# Designing a minibinder for a PTS EIIA domain

The target is a PTS EIIA type-1 domain-containing protein from Bacillaceae.

Target sequence: MNQRNHLSVLSPFSGRVRNLAEAPKTKFARKMLGEGIGVEPTEGRATSPVNGEVVQVFPTKHAVTIATDSNVELMIQVGMESNELEGKGFQVHVKEKDQVKKGDPLITFDVDLLKNNLTSILSPVVVVNPNKIKEIHYTDVTNAKHNQTILYDVELAADGDSME

Starting binder: RTYEAGDTLEFHVRVRTKDDSRLERATLEYDGSETITIKVDDLTITLNLDDADGDGIVVVELDDGSLAIVPIFNLAQIAAAQ

In silico complex, binder last:
């Protein structure tokens, strides 16, 4: 099925779906990093929201970026300000250049450690190249299940398809 | 691995313009001081080791108004992560 005009972004996390504006002092709330939504995880796993290639793994293992065949790039970050943990409580399961499918494990983490040490466990799932997006449609769902709940659907911009 | 003056690290930096967003290959060069130099194509970005926020990201506005989104940490964090 070659539906290049649309991308469904599955939740990497199980938990409560939140608007990123609820973390008002962050680069995510200011949309500096891109467009998306957050989940407050209740389970210590983040799974791939899309089929694609891992293009970036942060050195402290709290975030990864995945690029789809349509060159939409998604960044998944566990918690807010979680670089402060210096990798403690995170296990990354992918390397740059790895191919992933929806539901493949990306990061496992200790939810209780995060709750006890971070100001927020709100975990962003953002498109970091929003110029590829014509329109984004967010879910009305308030509680997500990893690899089941669609967090948002992306309608792709046409002009990005002509470059190779 | 512990980094020393003169060491380099290759990684990716996101350059976001009004019309585009791309991952670019970048090199970090550590000179033993409190600053780090990052080279992206023809651009040179100089940061202080303390500039990374709690998410390990520094956002730098370039001369043309574009943003460089740099996944950067102090070098102790980088050494511990490798």
């Amino acid at each position: 099925m070659n539906q290049r005009n649309h991308l469904s972004v599955l939740s990497p996390f199980s938990g409560r779906v939140r608007n990123l504006a609820e973390a008002p002092k962050t680069k995510f709330a200011r949309k500096m990093l891109g467009e998306g939504i957050g989940v407050e995880p209740t389970e210590g796993r983040a799974t791939s929201p899309v089929n694609g290639e891992v293009v970036q793994v942060f050195p402290t293992k709290h975030a990864v970026t995945i690029a789809t065949d349509s060159n939409v790039e998604l960044m998944i970050q566990v918690g807010m300000e979680s670089n402060e943990l210096e990798g403690k409580g995170f296990q990354v399961h992918v390397k740059e250049k790895d191919q992933v499918k929806k539901g493949d494990p990306l990061i496992t983490f200790d939810v209780d450690l995060l709750k006890n040490n971070l100001t927020s466990i709100l975990s962003p799932v953002v498109v970091v190249n929003p110029n590829k997006i014509k329109e984004i449609h967010y879910t009305d769902v308030t509680n997500a299940k990893h690899n089941q709940t669609i967090l948002y659907d992306v309608e792709l911009a046409a002009d990005g398809d002509s470059m190779e | 691995r512990t980094y020393e003056a003169g060491d380099t690290l290759e990684f990716h930096v996101r350059v976001r313009t009004k019309d585009d967003s791309r991952l670019e290959r970048a090199t970090l060069e550590y000179d033993g001081s409190e600053t780090i130099t990052i080279k992206v194509d023809d651009l040179t970005i100089t940061l202080n080791l303390d500039d990374a926020d709690g998410d390990g990201i520094v956002v730098v506005e370039l001369d043309d108004g574009s943003l460089a989104i740099v996944p950067i940490f102090n070098l102790a964090q980088i050494a511990a992560a490798q």

Every structure and outcome here comes from a model's prediction, and none was measured in a lab.

## The binder's strands, loops and helix

Step 1: What happens with D55S in a binder loop and Q77F in its helix?

Prediction: The pair is expected to impair binding. It removes a negative charge and swaps an amide for an aromatic ring. The model cannot place either this variant or the starting binder on the target with confidence, so there are no reliable contacts to explain the drop.

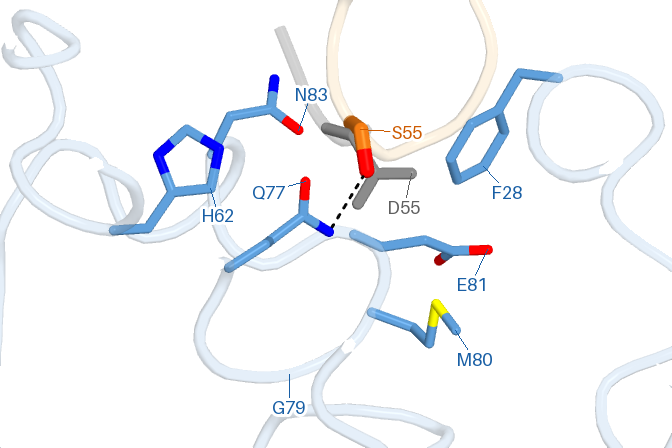
D55S, with the old side chain in gray, the new one in orange and target residues in blue, including F28, H62 and E81. Dashes in these pictures mark polar contacts in a single prediction; the description keeps to bonds found in a majority of the models.

Step 2: How does the binder fare with R14K in its first strand and Q77Y in its helix?

Prediction: Binding is predicted to be impaired. Lysine keeps arginine's charge but offers fewer hydrogen bond donors, and tyrosine adds bulk. The pose remains uncertain, so neither change can be blamed.

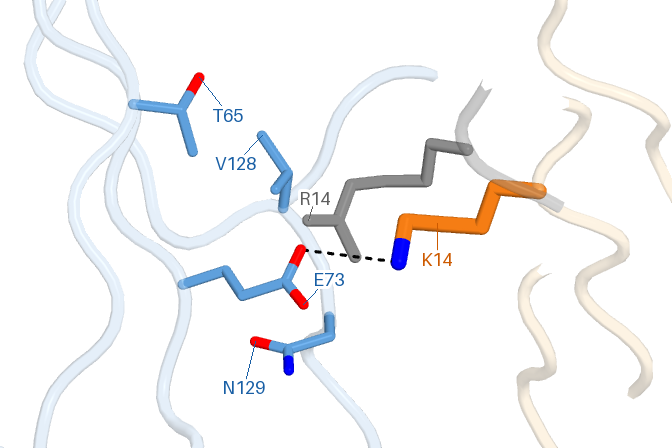
R14K with target residues T65, E73, V128 and N129.

Step 3: What about V59L and F73W, in the binder's fifth and sixth strands?

Prediction: Modelled binding stays about the same. Both changes enlarge a hydrophobic side chain without settling the binder into a dependable position. The starting design remains the parent sequence.

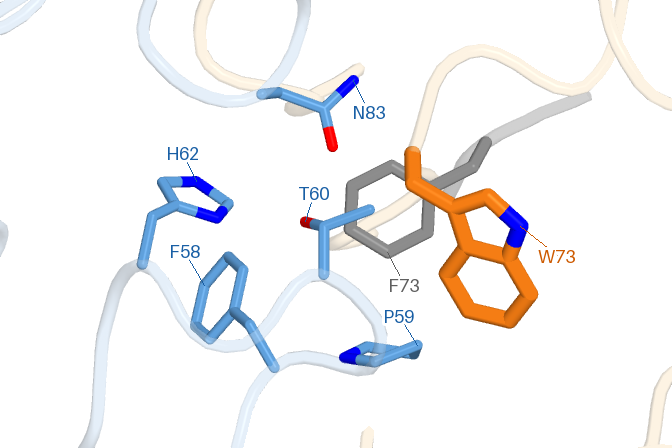
F73W with target residues F58, P59, T60 and H62.

Step 4: What follows from S21Q in the binder's second strand and A81V in its helix?

Prediction: Together they are predicted to impair binding. Serine gives way to a longer polar side chain, and valine generally suits helices less well than alanine. With the docking unresolved, the cause is unknown.

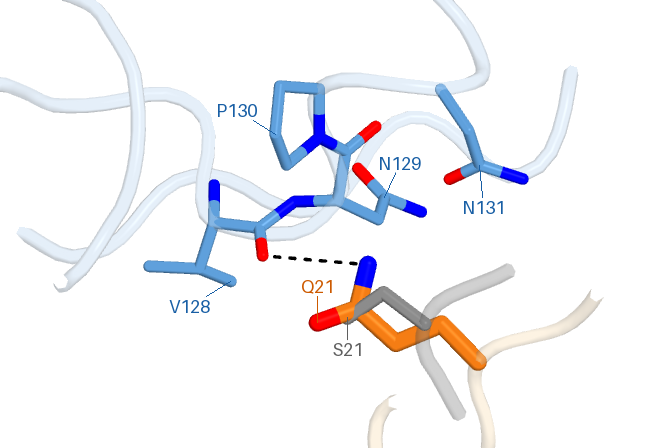
S21Q with target residues V128, N129, P130 and N131.

Step 5: How do H12F and S21D, in the binder's first two strands, play out?

Prediction: The model expects impaired binding. Phenylalanine lacks histidine's hydrogen bonding nitrogens, and aspartate adds a negative charge. No trustworthy interface emerges to show which matters.

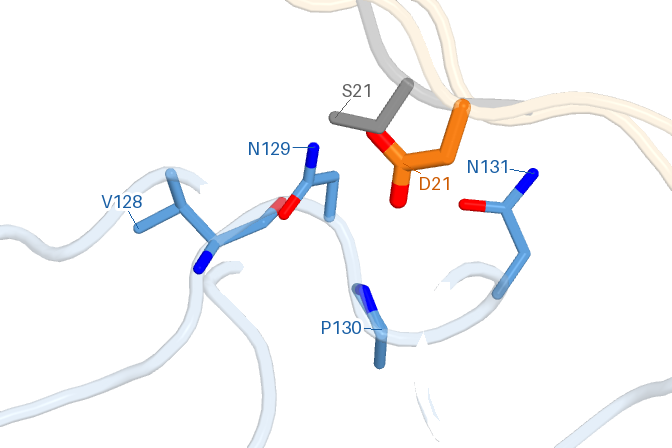
S21D with target residues V128, N129, P130 and N131.

Step 6: What if the binder takes D20I in its second strand and F73M in its sixth?

Prediction: These changes impair predicted binding. An acid becomes hydrophobic and a rigid ring becomes a flexible chain, but the placement is too doubtful to link either to the target.

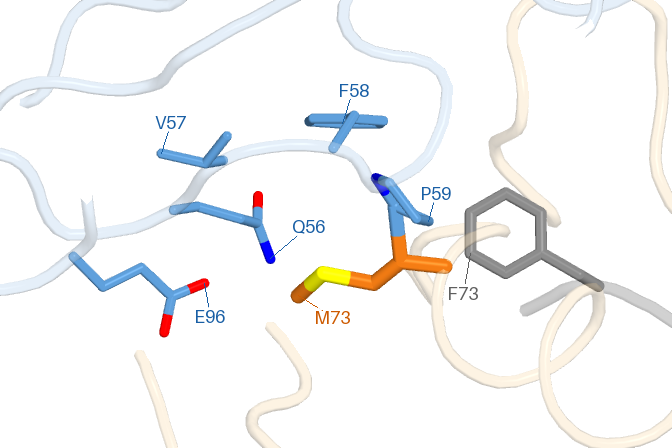
F73M, with the old binder laid onto the new pose, and target residues Q56, V57, F58 and P59.

## The binder's charged and polar surface

Step 7: What is the effect of D19Q and D55Q, both in binder loops?

Prediction: Little change in binding is expected. Replacing two acids with neutral amides leaves the pose unresolved, and neither change is kept.

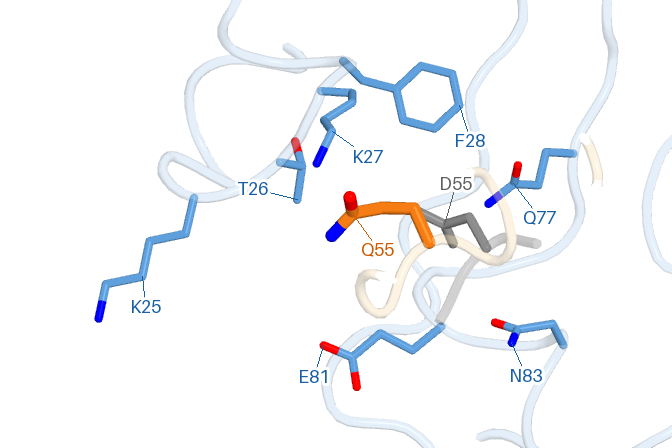
D55Q with target residues K25, K27, F28 and E81.

Step 8: How does the binder respond to R14E and R16K in its first strand?

Prediction: Losing both arginines is predicted to impair binding. As in step 2, a pair that replaces R14 does worse, which hints that this arginine is useful. There is no firm pose to confirm that.

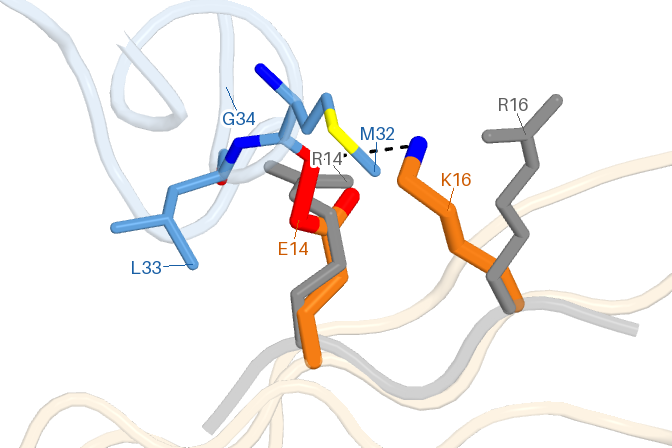
R14E and R16K, with the old binder laid onto the new pose, and target residues M32, L33 and G34.

Step 9: What comes of pairing the binder's D55Q with Q77E?

Prediction: Computed binding is essentially unchanged. A negative charge effectively moves from the loop to the helix, and the binder's position is still in doubt.

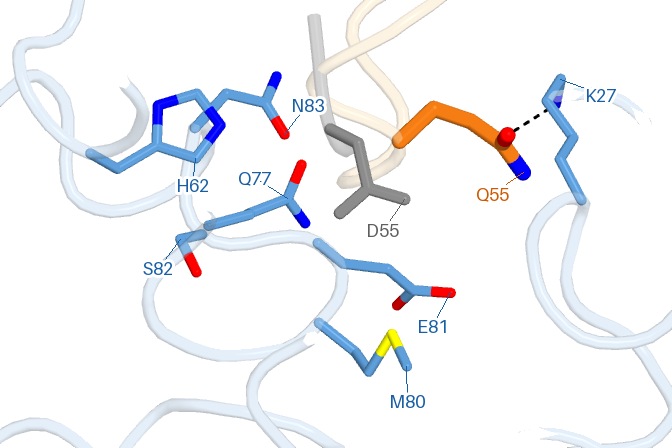
D55Q with target residues K27, H62, E81 and N83.

Step 10: What about S21L in the binder's second strand, with D53E in a loop?

Prediction: This combination is expected to impair binding, again without reliable contacts. Glutamine, aspartate and leucine at position 21 have now each appeared in a losing pair. Serine may suit the spot, though the partner changes could be responsible.

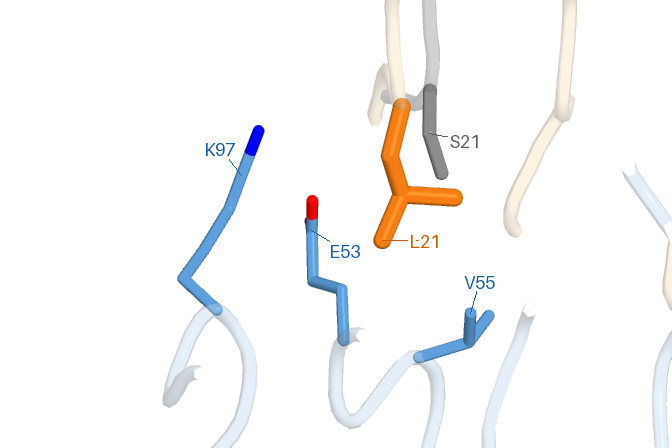
S21L, with the old binder laid onto the new pose, and target residues E53, V55 and K97.

## The fifth and sixth strands

Step 11: What happens with I57F in the binder's fifth strand and Q77A in its helix?

Prediction: The pair is predicted to improve binding greatly, and it becomes the parent sequence. A well-defined interface now appears. The binder's F57 rests against the target's K27, F28, L33, F58 and M75, and makes a backbone hydrogen bond to K27. The binder's A77 sits against the target's E86.

An aromatic ring suits that largely hydrophobic patch, and a small alanine may let the helix approach closely. Both explanations are plausible, but the changes arrive together and neither can claim the gain.

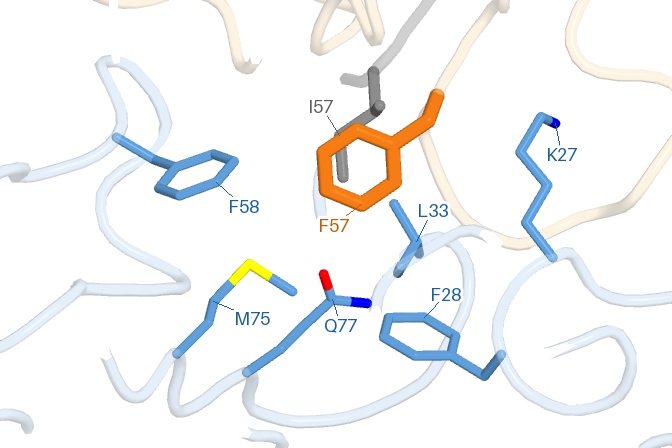
I57F with target residues K27, F28, L33, F58 and M75.

Step 12: How do L67I and P71Q, both in the binder's sixth strand, affect things?

Prediction: Another large improvement in binding is predicted, and both changes carry forward. Position 67 has no lasting contact with the target before or after, while Q71 leans on the target's F58 just as proline did.

The differences lie elsewhere. The binder's H12 trades packing against the target's Q56 for a hydrogen bond to it. The binder's R25 gains a hydrogen bond to the target's V55 backbone and a salt bridge with E96. Meanwhile, binder S21 loses its hydrogen bond to the backbone of target V128, and binder L23 loses contact with target V55.

Isoleucine favors strands and proline tends to disrupt them, so a more regular sheet may present these polar groups better. That is an inference about the pair.

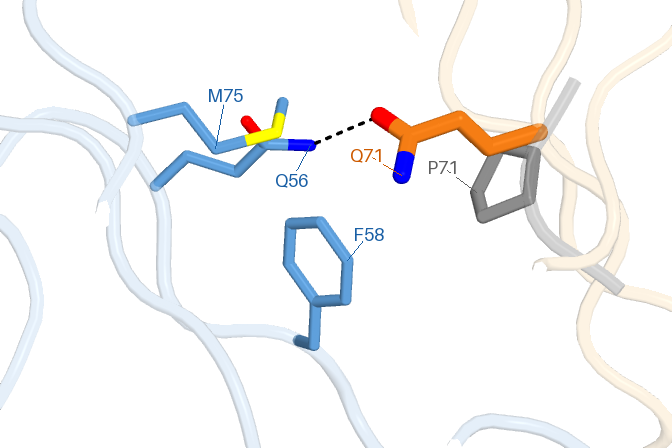
P71Q with target residues Q56, F58 and M75.

## The N-terminus, helix and fifth strand

Step 13: What do R1V and E4K do at the binder's N-terminus?

Prediction: Binding is expected to stay much as it was. The binder's R1 lay against the target's E86, whereas V1 touches E84 and makes a backbone hydrogen bond to it. Position 4 has no consistent target contact either way, and binder F73 loses contact with target N83. These exchanges may roughly cancel, and the parent sequence stays.

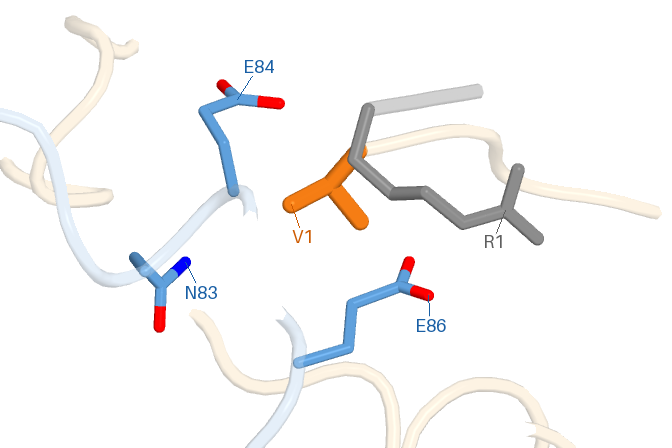
R1V with target residues N83, E84 and E86.

Step 14: What if R1V is paired with A76S in the binder's helix?

Prediction: The model sees no real change in binding. V1 makes the same switch from the target's E86 to E84, and neither alanine nor serine at position 76 engages the target steadily. The extra hydrogen bond brings no apparent net benefit, and the pair is not kept.

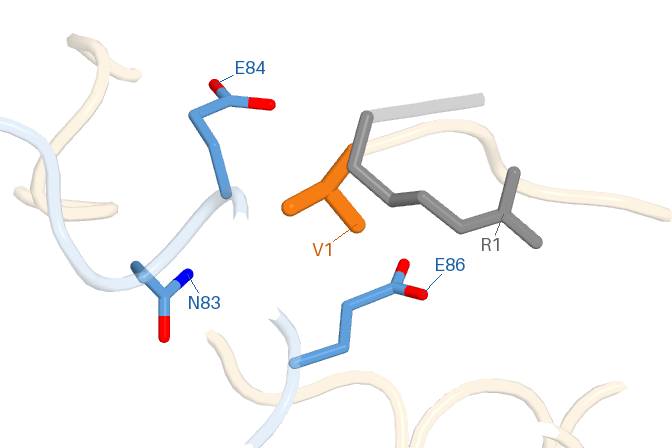
R1V with target residues N83, E84 and E86.

Step 15: And R1V with F57A in the binder's fifth strand?

Prediction: The changes are predicted to improve binding, and both are kept. V1 again meets the target's E84. In the parent sequence, F57 made a backbone hydrogen bond to the target's K27 and pressed against F28 and L33, while A57 only grazes K27.

Elsewhere, the binder's R16 gains a hydrogen bond to the target's K31 backbone and contact with M32, and binder S21 recovers its bond to the V128 backbone. Binder D55 loses a hydrogen bond to the backbone of target S82, and binder F73 leaves target N83.

Since R1V made little difference with two other partners, F57A is the likelier cause, though it is never tried alone. Removing the ring may let the revised binder settle differently. A ring that fits a hydrophobic patch can still be dispensable.

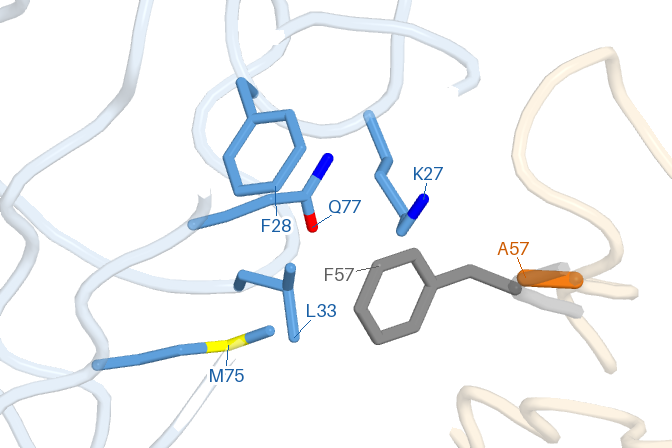
F57A with target residues K27, F28, L33 and M75.

## The complete interface

The best design overall comes from step 15 and carries R1V, I57A, L67I, P71Q and Q77A relative to the start. Its predicted binding is greatly improved, and its interface is modelled with confidence.

Final binder: VTYEAGDTLEFHVRVRTKDDSRLERATLEYDGSETITIKVDDLTITLNLDDADGDGAVVVELDDGSIAIVQIFNLAAIAAAQ

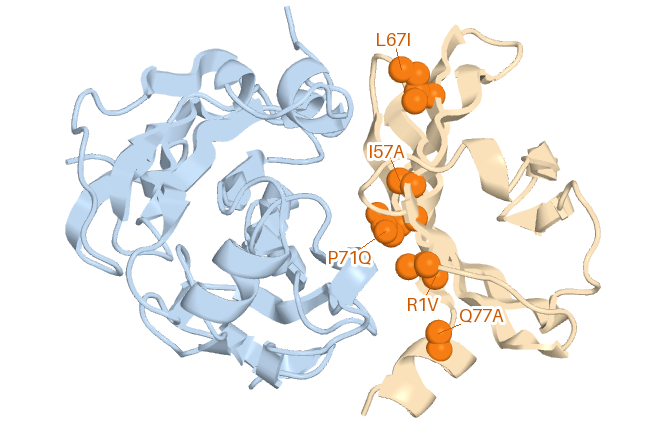
The final complex, with the target in pale blue, the binder in pale orange and side chains that differ from the start as orange spheres.

## What this target wants from a binder

The predictions favor hydrophobic side chains over two target patches. Binder V59 and I69 cover target M32, with I69 also reaching K27 and L33. Binder F73, L75 and I78 gather around target P59, while F73 and Q71 meet F58.

They also favor matched charges. Arginines at binder positions 14 and 25 pair with the target's E73 and E96, and aspartates at 53 and 55 pair with its K27. Hydrogen bonding groups complete the fit: binder R16 reaches the backbone of target K31 and M32, binder S21 that of V128, and binder H12 bonds to Q56.

Alanine at binder positions 57 and 77 goes with the best predicted binding, as do isoleucine at 67 and glutamine at 71. The predictions lean against replacing binder R14 or S21, or placing an aromatic ring at 77. Those cautions are tentative, since they come from paired changes in binders whose poses were uncertain.